Nanobody mutations against a Shewanella orphan protein

A binding site that mixes hydrophobic side chains with charged and polar ones poses a chemical problem: a binder must cover the oily surface while compensating any polar group it pulls out of water. The target here, an orphan protein from Shewanella, presents such a site across helices and a loop.

Target sequence: MMKNDINTVLIPKLISTAHKLRLGQEADGSSDFGECIVLITTILPELQNTKAMMTLFRHMLATQERHDWLALADCLEYELPLQLQQQATDQI

Starting nanobody (VHH): QVQLVETGGGLVQPGGSLRLSCTASGFTLEDDLMNWVRQAPGKGLEWLSLIGGKGGMISYADSVKGRFTISRDNAKNTLYLQMNSLQPDDTAVYFCARLSLSKDEKSGPENLHWGQGTQVTVSS

The predicted pose of the binder on its target:
């Protein structure tokens, strides 16, 4: 996945994952969350200033561990897309 | 120096089982996301499974659900992949991969570490 796919591929998948969690689809949402992390990992070499994003991942894992699905969904729908959108606009 | 070493690969007949191990050195398996990934001959990377630092977050790709089990033993700094019902399509080099979430890690590519891989061949 290339960096310019952030807005067209990655962020829609993050939002879809969050919606599954809000609907109580915990198994599907958790699997999709893992796929989202893998997609971000594949583009990580193209990203800059990722320390805040890694801190957010640590928080997101803590929310999943304690089964706070709504907090995890908020991160996926709002916090993480914000970080990624800053990456997509830096070069234009 | 951070290193990941995979072991347990080999030749197995269809329907057989293998257990892969990934032993970490240079860091403690605690503040990370651990993954198993494979690359079949002439193909790209395929993510298989993910497990969180305390073993709570576990995810599998649809292609391996019900056949593969990821686990970790943080006391031994070791990640495992139990593979059952192996088929020829499972033939690949299997890698473990670490995404570090440590507060002391630098940002960017150095948060991601790969092992050297171990060959799994499923053939009659």
């Amino acid at each position: 996945m290339m960096k310019n796919d952030i807005n067209t591929v990655l962020i829609p998948k993050l939002i879809s994952t969050a919606h599954k969690l809000r609907l109580g689809q915990e198994a599907d949402g958790s699997s999709d969350f893992g796929e989202c992390i893998v997609l971000i990992t594949t583009i990580l070499p193209e990203l800059q200033n990722t320390k805040a994003m890694m801190t957010l991942f640590r928080h997101m894992l803590a929310t999943q561990e304690r089964h706070d699905w709504l907090a995890l969904a908020d991160c996926l729908e709002y916090e993480l897309p914000l970080q990624l959108q800053q990456q997509a606009t830096d070069q234009i | 120096q951070v290193q990941l070493v995979e072991t347990g690969g080999g030749l197995v007949q269809p329907g057989g089982s293998l257990r892969l191990s990934c032993t970490a050195s240079g860091f403690t398996l605690e503040d990370d996301l651990m993954n198993w990934v494979r690359q079949a001959p002439g193909k790209g990377l395929e993510w298989l499974s993910l497990i969180g630092g305390k073993g709570g977050m576990i995810s599998y790709a649809d292609s391996v659900k019900g056949r593969f089990t990821i686990s970790r033993d943080n006391a031994k700094n070791t990640l495992y992949l139990q593979m059952n019902s192996l088929q020829p399509d499972d033939t690949a080099v299997y890698f473990c991969a670490r995404l570090s979430l440590s507060k002391d890690e630098k940002s960017g590519p150095e948060n991601l570490h790969w092992g050297q891989g171990t060959q799994v061949t499923v053939s009659s």

All structures are modeled, and the effects on binding are estimates from those models that no experiment has tested. Numbering runs sequentially along each chain, with no antibody scheme. Each candidate is a mutant of the reference, the best nanobody so far, and is compared with it.

At the start, the nanobody's CDR3 lays L99 against target M54 and F57, L101 against target F57, R58 and L61, and L112 against target T41. CDR1, CDR2 and framework residue W47 add further contacts.

1. Problem: What follows from changing L to K at position 99 and L to V at position 101, both in CDR3? Solution: Computed binding goes down. The leucines cover target M54, F57, R58 and L61, and the candidate has no reliable pose from which to read new contacts. Burying a charge and shortening a hydrophobic side chain could each be costly, but their effects cannot be separated here.

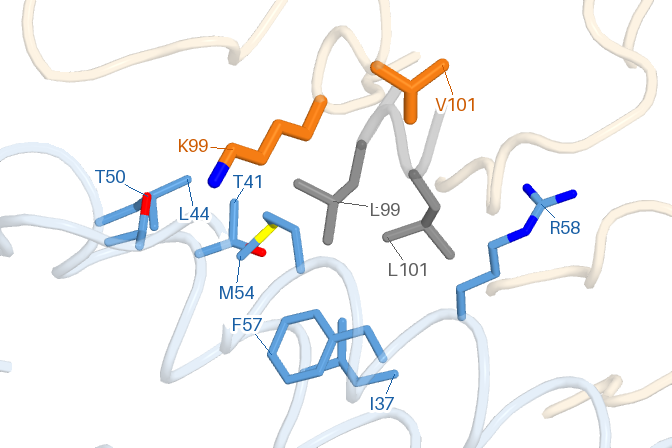
L to K at position 99 and L to V at position 101, laid onto the reference pose, with old side chains gray, new ones orange and target residues, including M54, F57 and R58, blue. Only one of the repeated predictions is pictured each time, with dashes for its possible hydrogen bonds; only those that persist from model to model count as bonds in the text.

2. Problem: How does CDR3 respond to S to T at positions 100 and 107? Solution: The pair is predicted to be harmful. Nanobody S100 only grazes target M54, and S107 grazes target K51. Threonine keeps the hydroxyl but adds a branch that may restrict the loop, although the candidate's placement is too uncertain to confirm this.

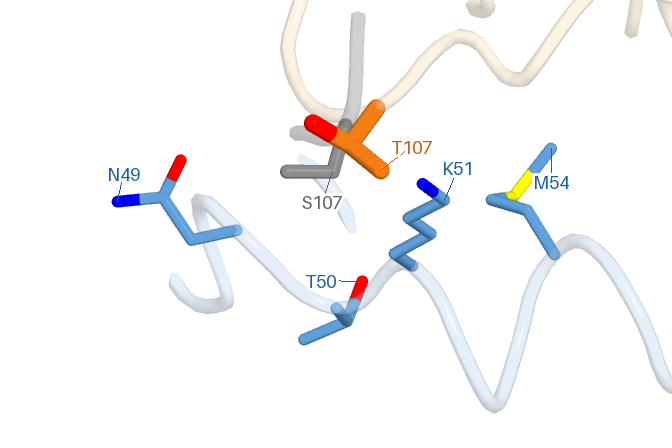
S to T at position 107, with target N49, T50, K51 and M54.

3. Problem: What happens with S to Q at position 59 in CDR2 and N to I at position 111 in CDR3? Solution: Together they lower computed binding. The original residues lightly touch target S31 and M54, respectively. Both replacements are bulkier, but without a dependable model of the complex, the contacts do not explain the loss.

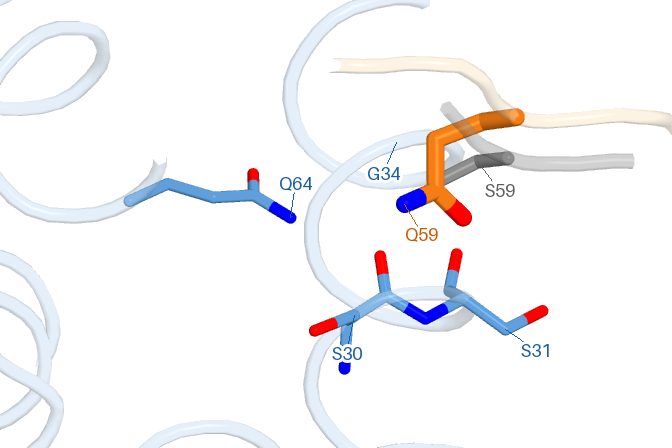
S to Q at position 59, with target S30, S31, G34 and Q64.

4. Problem: What does N to F at position 111 do alone? Solution: This mutation is predicted to be harmful. The asparagine just reaches target M54, and an aromatic ring can pack well against methionine, yet no convincing pose emerges. The position may lack room for a ring or need a polar group.

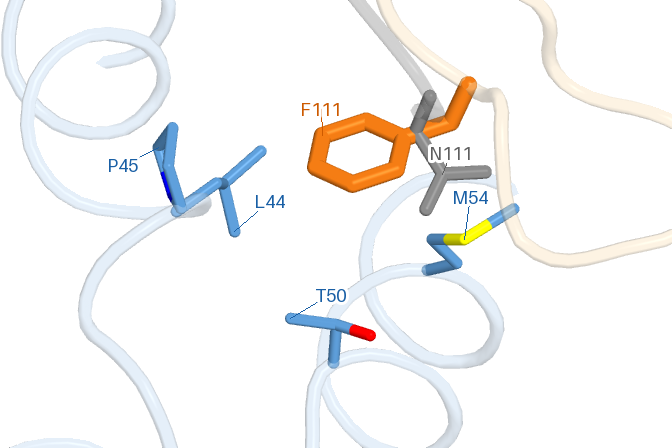
N to F at position 111, with target L44, P45, T50 and M54.

5. Problem: How does a candidate fare with K to A at position 54 in CDR2 and N to G at position 111? Solution: Its computed binding falls. The mutations remove a lysine resting on target E65 and an amide near target M54, and the new contacts are unresolved. Lost packing or a floppier CDR3 could be responsible.

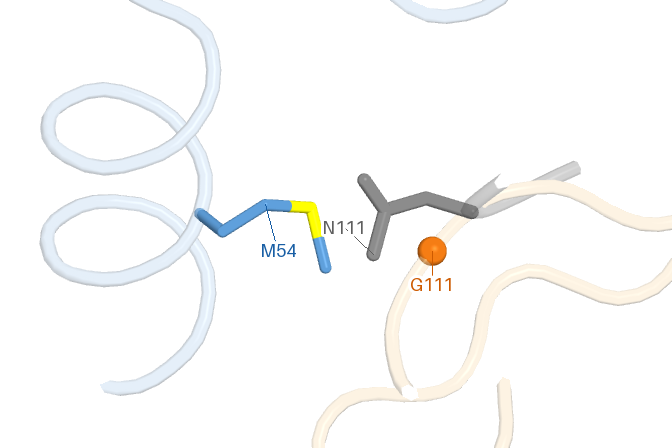
N to G at position 111, with target M54.

6. Problem: Which way does S to D at position 107 move the prediction? Solution: Computed binding goes down. The serine brushes target K51, so aspartate might seem to offer a salt bridge, but no trustworthy pose supports one. Nearness to an opposite charge is evidently not enough, and the cause of the loss remains open.

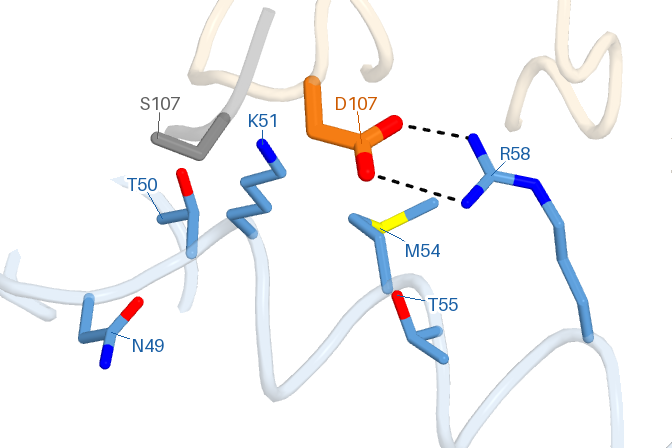
S to D at position 107, with target residues including T50, K51 and R58.

7. Problem: What is the effect of L to V at position 99? Solution: It is predicted to be harmful. Leucine sits against target M54 and F57, while the valine candidate cannot be placed with confidence. Valine is still hydrophobic but is shorter and branches closer to the backbone. The position probably needs nonpolar reach, which also fits the earlier candidate with lysine here.

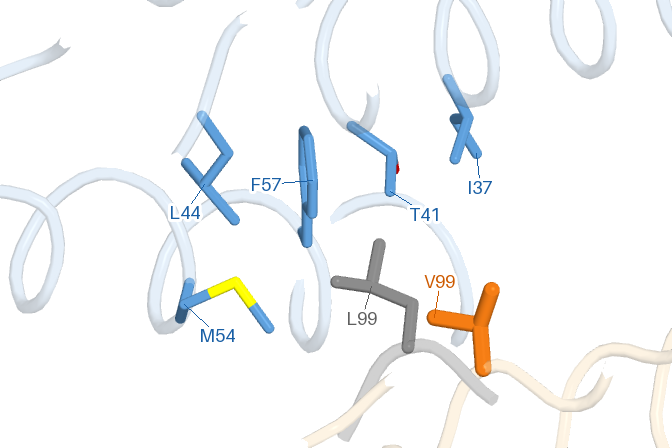
L to V at position 99, with target residues including L44, M54 and F57.

8. Problem: What comes of P to S at position 109 in CDR3? Solution: Computed binding goes up, and this candidate becomes the reference. Proline has no consistent contact with the target, whereas serine forms a hydrogen bond to the backbone of target P45. Elsewhere, nanobody W47 gains packing against target T41 and T42, and nanobody S59 against target G34. A hydrogen bond donor and a less constrained backbone plausibly let the nanobody settle more closely.

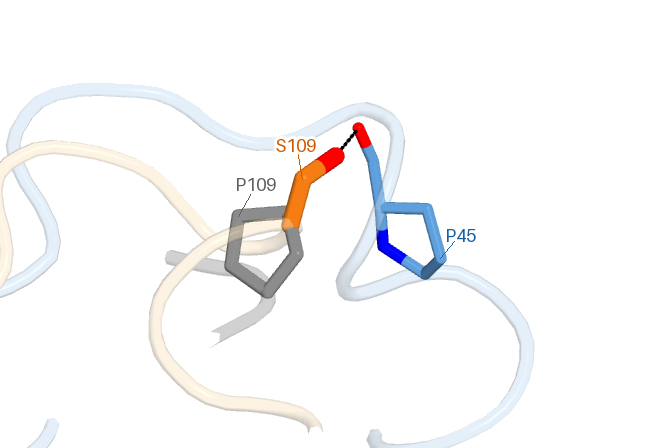
P to S at position 109, with target P45.

9. Problem: How does L to Y at position 101 compare with the new reference? Solution: Computed binding drops sharply. The leucine lies against target F57 and R58, and its backbone forms a hydrogen bond to that arginine. With tyrosine, no reliable arrangement is found. Its long, rigid ring and hydroxyl may fit poorly in a space that suits leucine.

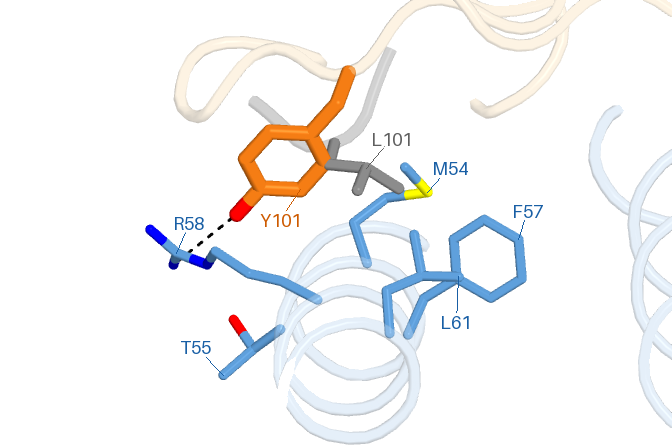
L to Y at position 101, with target residues including F57, R58 and L61.

10. Problem: What does G to A at position 53 in CDR2 change? Solution: The mutation is predicted to be harmful. Glycine skims target L61, and the alanine candidate's contacts are uncertain. There may be no room for a methyl group, or the loop may rely on backbone angles that favor glycine.

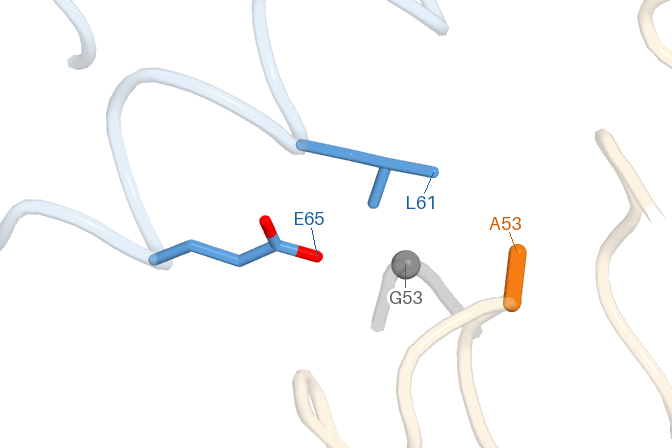
G to A at position 53, laid onto the reference pose, with target L61 and E65.

11. Problem: What results from M to W at position 57 in CDR2 with K to E at position 103 in CDR3? Solution: The pair is predicted to be helpful, and both mutations enter the reference. Tryptophan keeps methionine's contacts with target F33, I37, L61 and Q64 and adds G34. Glutamate still lies against target K51 and adds packing and a hydrogen bond with target T55. The backbone of nanobody G55 gains a hydrogen bond to target E65, while nanobody K54 and S59 lose their packing on target E65 and G34. A broad ring over a hydrophobic patch and an acid beside a lysine both make chemical sense, but neither can be credited alone.

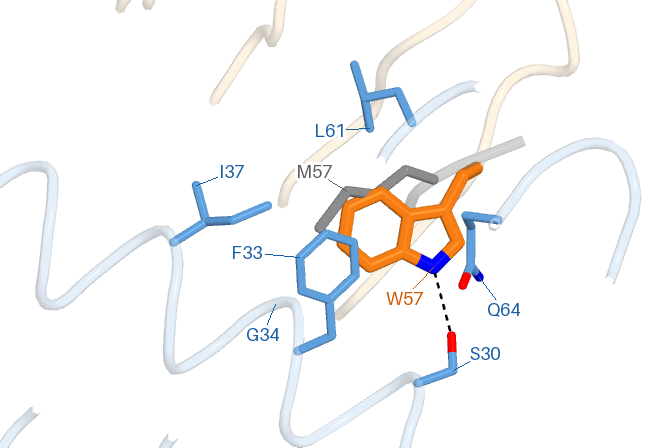
M to W at position 57, with target residues including F33, G34, I37, L61 and Q64.

12. Problem: What is predicted for S to K at position 59 with L to F at position 112 in CDR3? Solution: Computed binding goes down steeply. In the reference, the serine is at the edge of target S31 and G34, and the leucine rests on target T41 and P45. The candidate has no well-defined pose. Crowding at either position is a reasonable guess, as is a poorly placed charge.

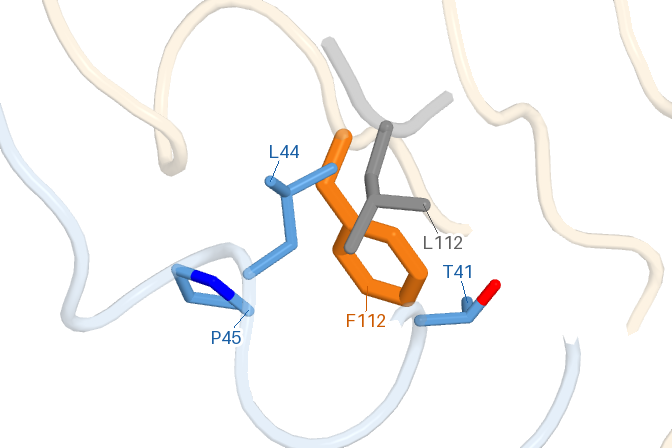
L to F at position 112, with target T41, L44 and P45.

13. Problem: How do W to L at position 57 and L to R at position 101 fare together? Solution: They are predicted to be very harmful. The tryptophan spans target F33, G34, I37, L61 and Q64, and the original leucine meets target F57 and R58. The new contacts cannot be established. Less coverage of the first patch and a positive charge beside target R58 could both contribute.

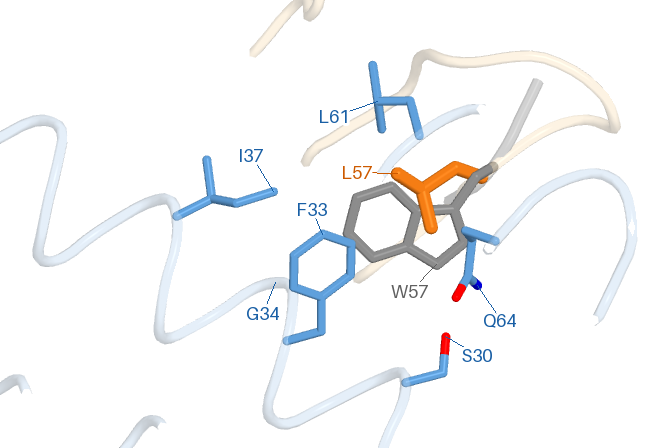
W to L at position 57, laid onto the reference pose, with target residues including F33, I37, L61 and Q64.

14. Problem: What does L to A at position 112 do? Solution: It raises computed binding and is carried forward. Alanine keeps leucine's contacts with target T41 and P45 and adds L44. In the framework, V37 gains packing on target V38, and W47 on target G34 and E35. In exchange, nanobody L50 leaves target I37, nanobody W57 leaves target G34, and the backbone of nanobody K54 loses a hydrogen bond to target E65. The smaller side chain probably allows a closer approach to the helix, consistent with the poor showing of the candidate with phenylalanine here.

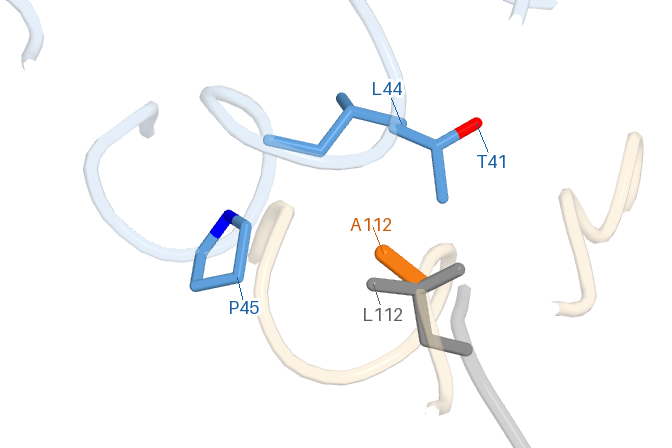
L to A at position 112, with target T41, L44 and P45.

15. Problem: What follows from K to D at position 106 in CDR3? Solution: The mutation is predicted to be harmless, with about the same computed binding, and the reference keeps lysine. Both residues form a backbone-to-backbone hydrogen bond with target N49. Aspartate adds another with target T50, packs against target N49 and K51, and bonds to the backbone of target T50 and K51. Nanobody S107 also gains a hydrogen bond to target Q48. These gains may be offset elsewhere: nanobody L99 and E103 lose packing on target L44 and K51, and nanobody N111 loses its hydrogen bond to target T50.

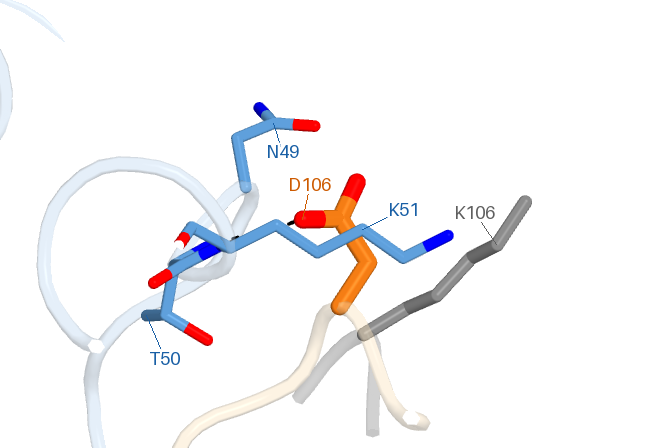
K to D at position 106, with target N49, T50 and K51.

16. Problem: How does N to F at position 111 behave in the current reference? Solution: It is predicted to be strongly harmful. Asparagine now nestles against target L44 and M54 and forms a hydrogen bond to target T50; phenylalanine retains only the methionine contact. Nanobody E103 also loses its packing on target K51 and M54 and its hydrogen bond to target T55. New contacts from the backbone of nanobody S102 to target R58, and from nanobody E105 to target K51, apparently fail to compensate. The compact amide seems to help seat CDR3, in keeping with every earlier candidate that replaces it.

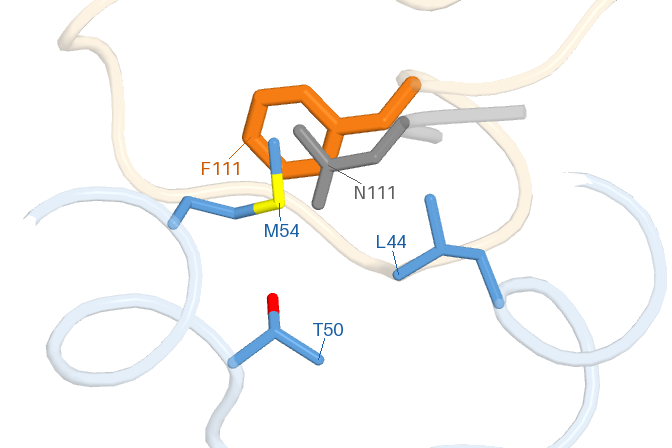
N to F at position 111, with target L44, T50 and M54.

17. Problem: What is the effect of E to G at position 105 in CDR3? Solution: Computed binding goes up, and glycine joins the reference. Glutamate makes only glancing contact with target T50 and K51, and glycine only with T50, so the contacts do not explain the gain. Extra backbone freedom may ease strain in the loop.

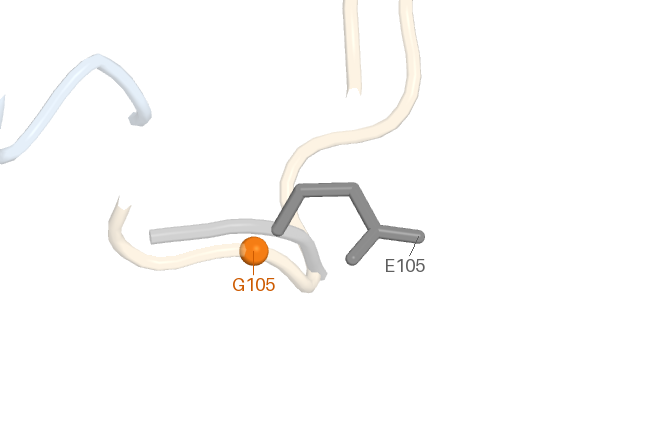
E to G at position 105, with no target residue close enough to be drawn.

18. Problem: What happens with E to W at position 103 and G to R at position 108, both in CDR3? Solution: Computed binding falls a long way, and neither mutation is kept. Glutamate packs against target K51 and T55, with a hydrogen bond to the threonine and a salt bridge to target R58; tryptophan offers only packing on target T50 and K51. Glycine pairs backbone to backbone with target L47, whereas arginine bonds to the backbone of target P45 and L47 and lies along those residues, Q48 and T50. Meanwhile, nanobody K106 loses its backbone bond to target N49, and nanobody N35 and S109 lose packing on target V38 and P45. The added bulk likely disrupts well-matched polar contacts, though each mutation's share is unknown.

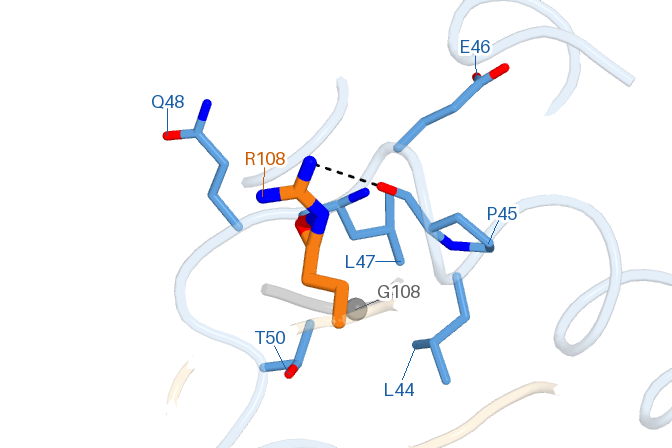
G to R at position 108, with target residues including P45, L47, Q48 and T50.

The best design overall is candidate 17, which carries M to W at position 57, K to E at position 103, E to G at position 105, P to S at position 109 and L to A at position 112. Its computed binding is far above that of the start, and its interface is predicted with moderate confidence.

Final sequence: QVQLVETGGGLVQPGGSLRLSCTASGFTLEDDLMNWVRQAPGKGLEWLSLIGGKGGWISYADSVKGRFTISRDNAKNTLYLQMNSLQPDDTAVYFCARLSLSEDGKSGSENAHWGQGTQVTVSS

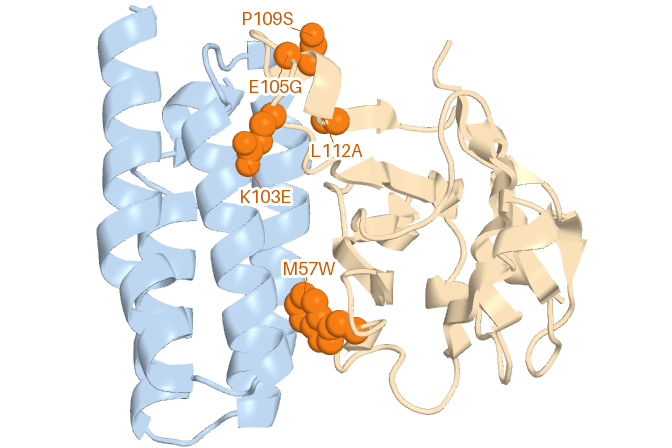
The whole final complex, with the target pale blue, the nanobody pale orange and the side chains that differ from the start as orange spheres.

Against this target, the predictions favor hydrophobic cover for the helices. Nanobody L33 and W57 share target I37 and L61, with the tryptophan extending to target F33 and Q64, while leucines at positions 99 and 101 meet target F57. The framework takes part too, with V37 and W47 on target V38, and W114 on target T41 and T42.

Around that core, they favor a CDR3 with compact side chains and well-placed polar groups: serine at 109 beside target P45, asparagine at 111 bonded to target T50, alanine at 112 close to the helix, and glycine at 105. Backbone hydrogen bonds from positions 106 and 108 hold the target loop at N49 and L47. Glutamate at 103 suits target K51, T55 and R58, although its predicted benefit is seen only together with tryptophan at 57.

The predictions argue against shortening the leucine at 99, placing aromatic rings at 101 or 111, adding a side chain at 53, or putting aspartate at 107. Bulky replacements at 59, 103, 108 and 112 are also suspect, though they are tested only in pairs. A new contact is worth having chiefly when the rest of the modeled interface can stay in place.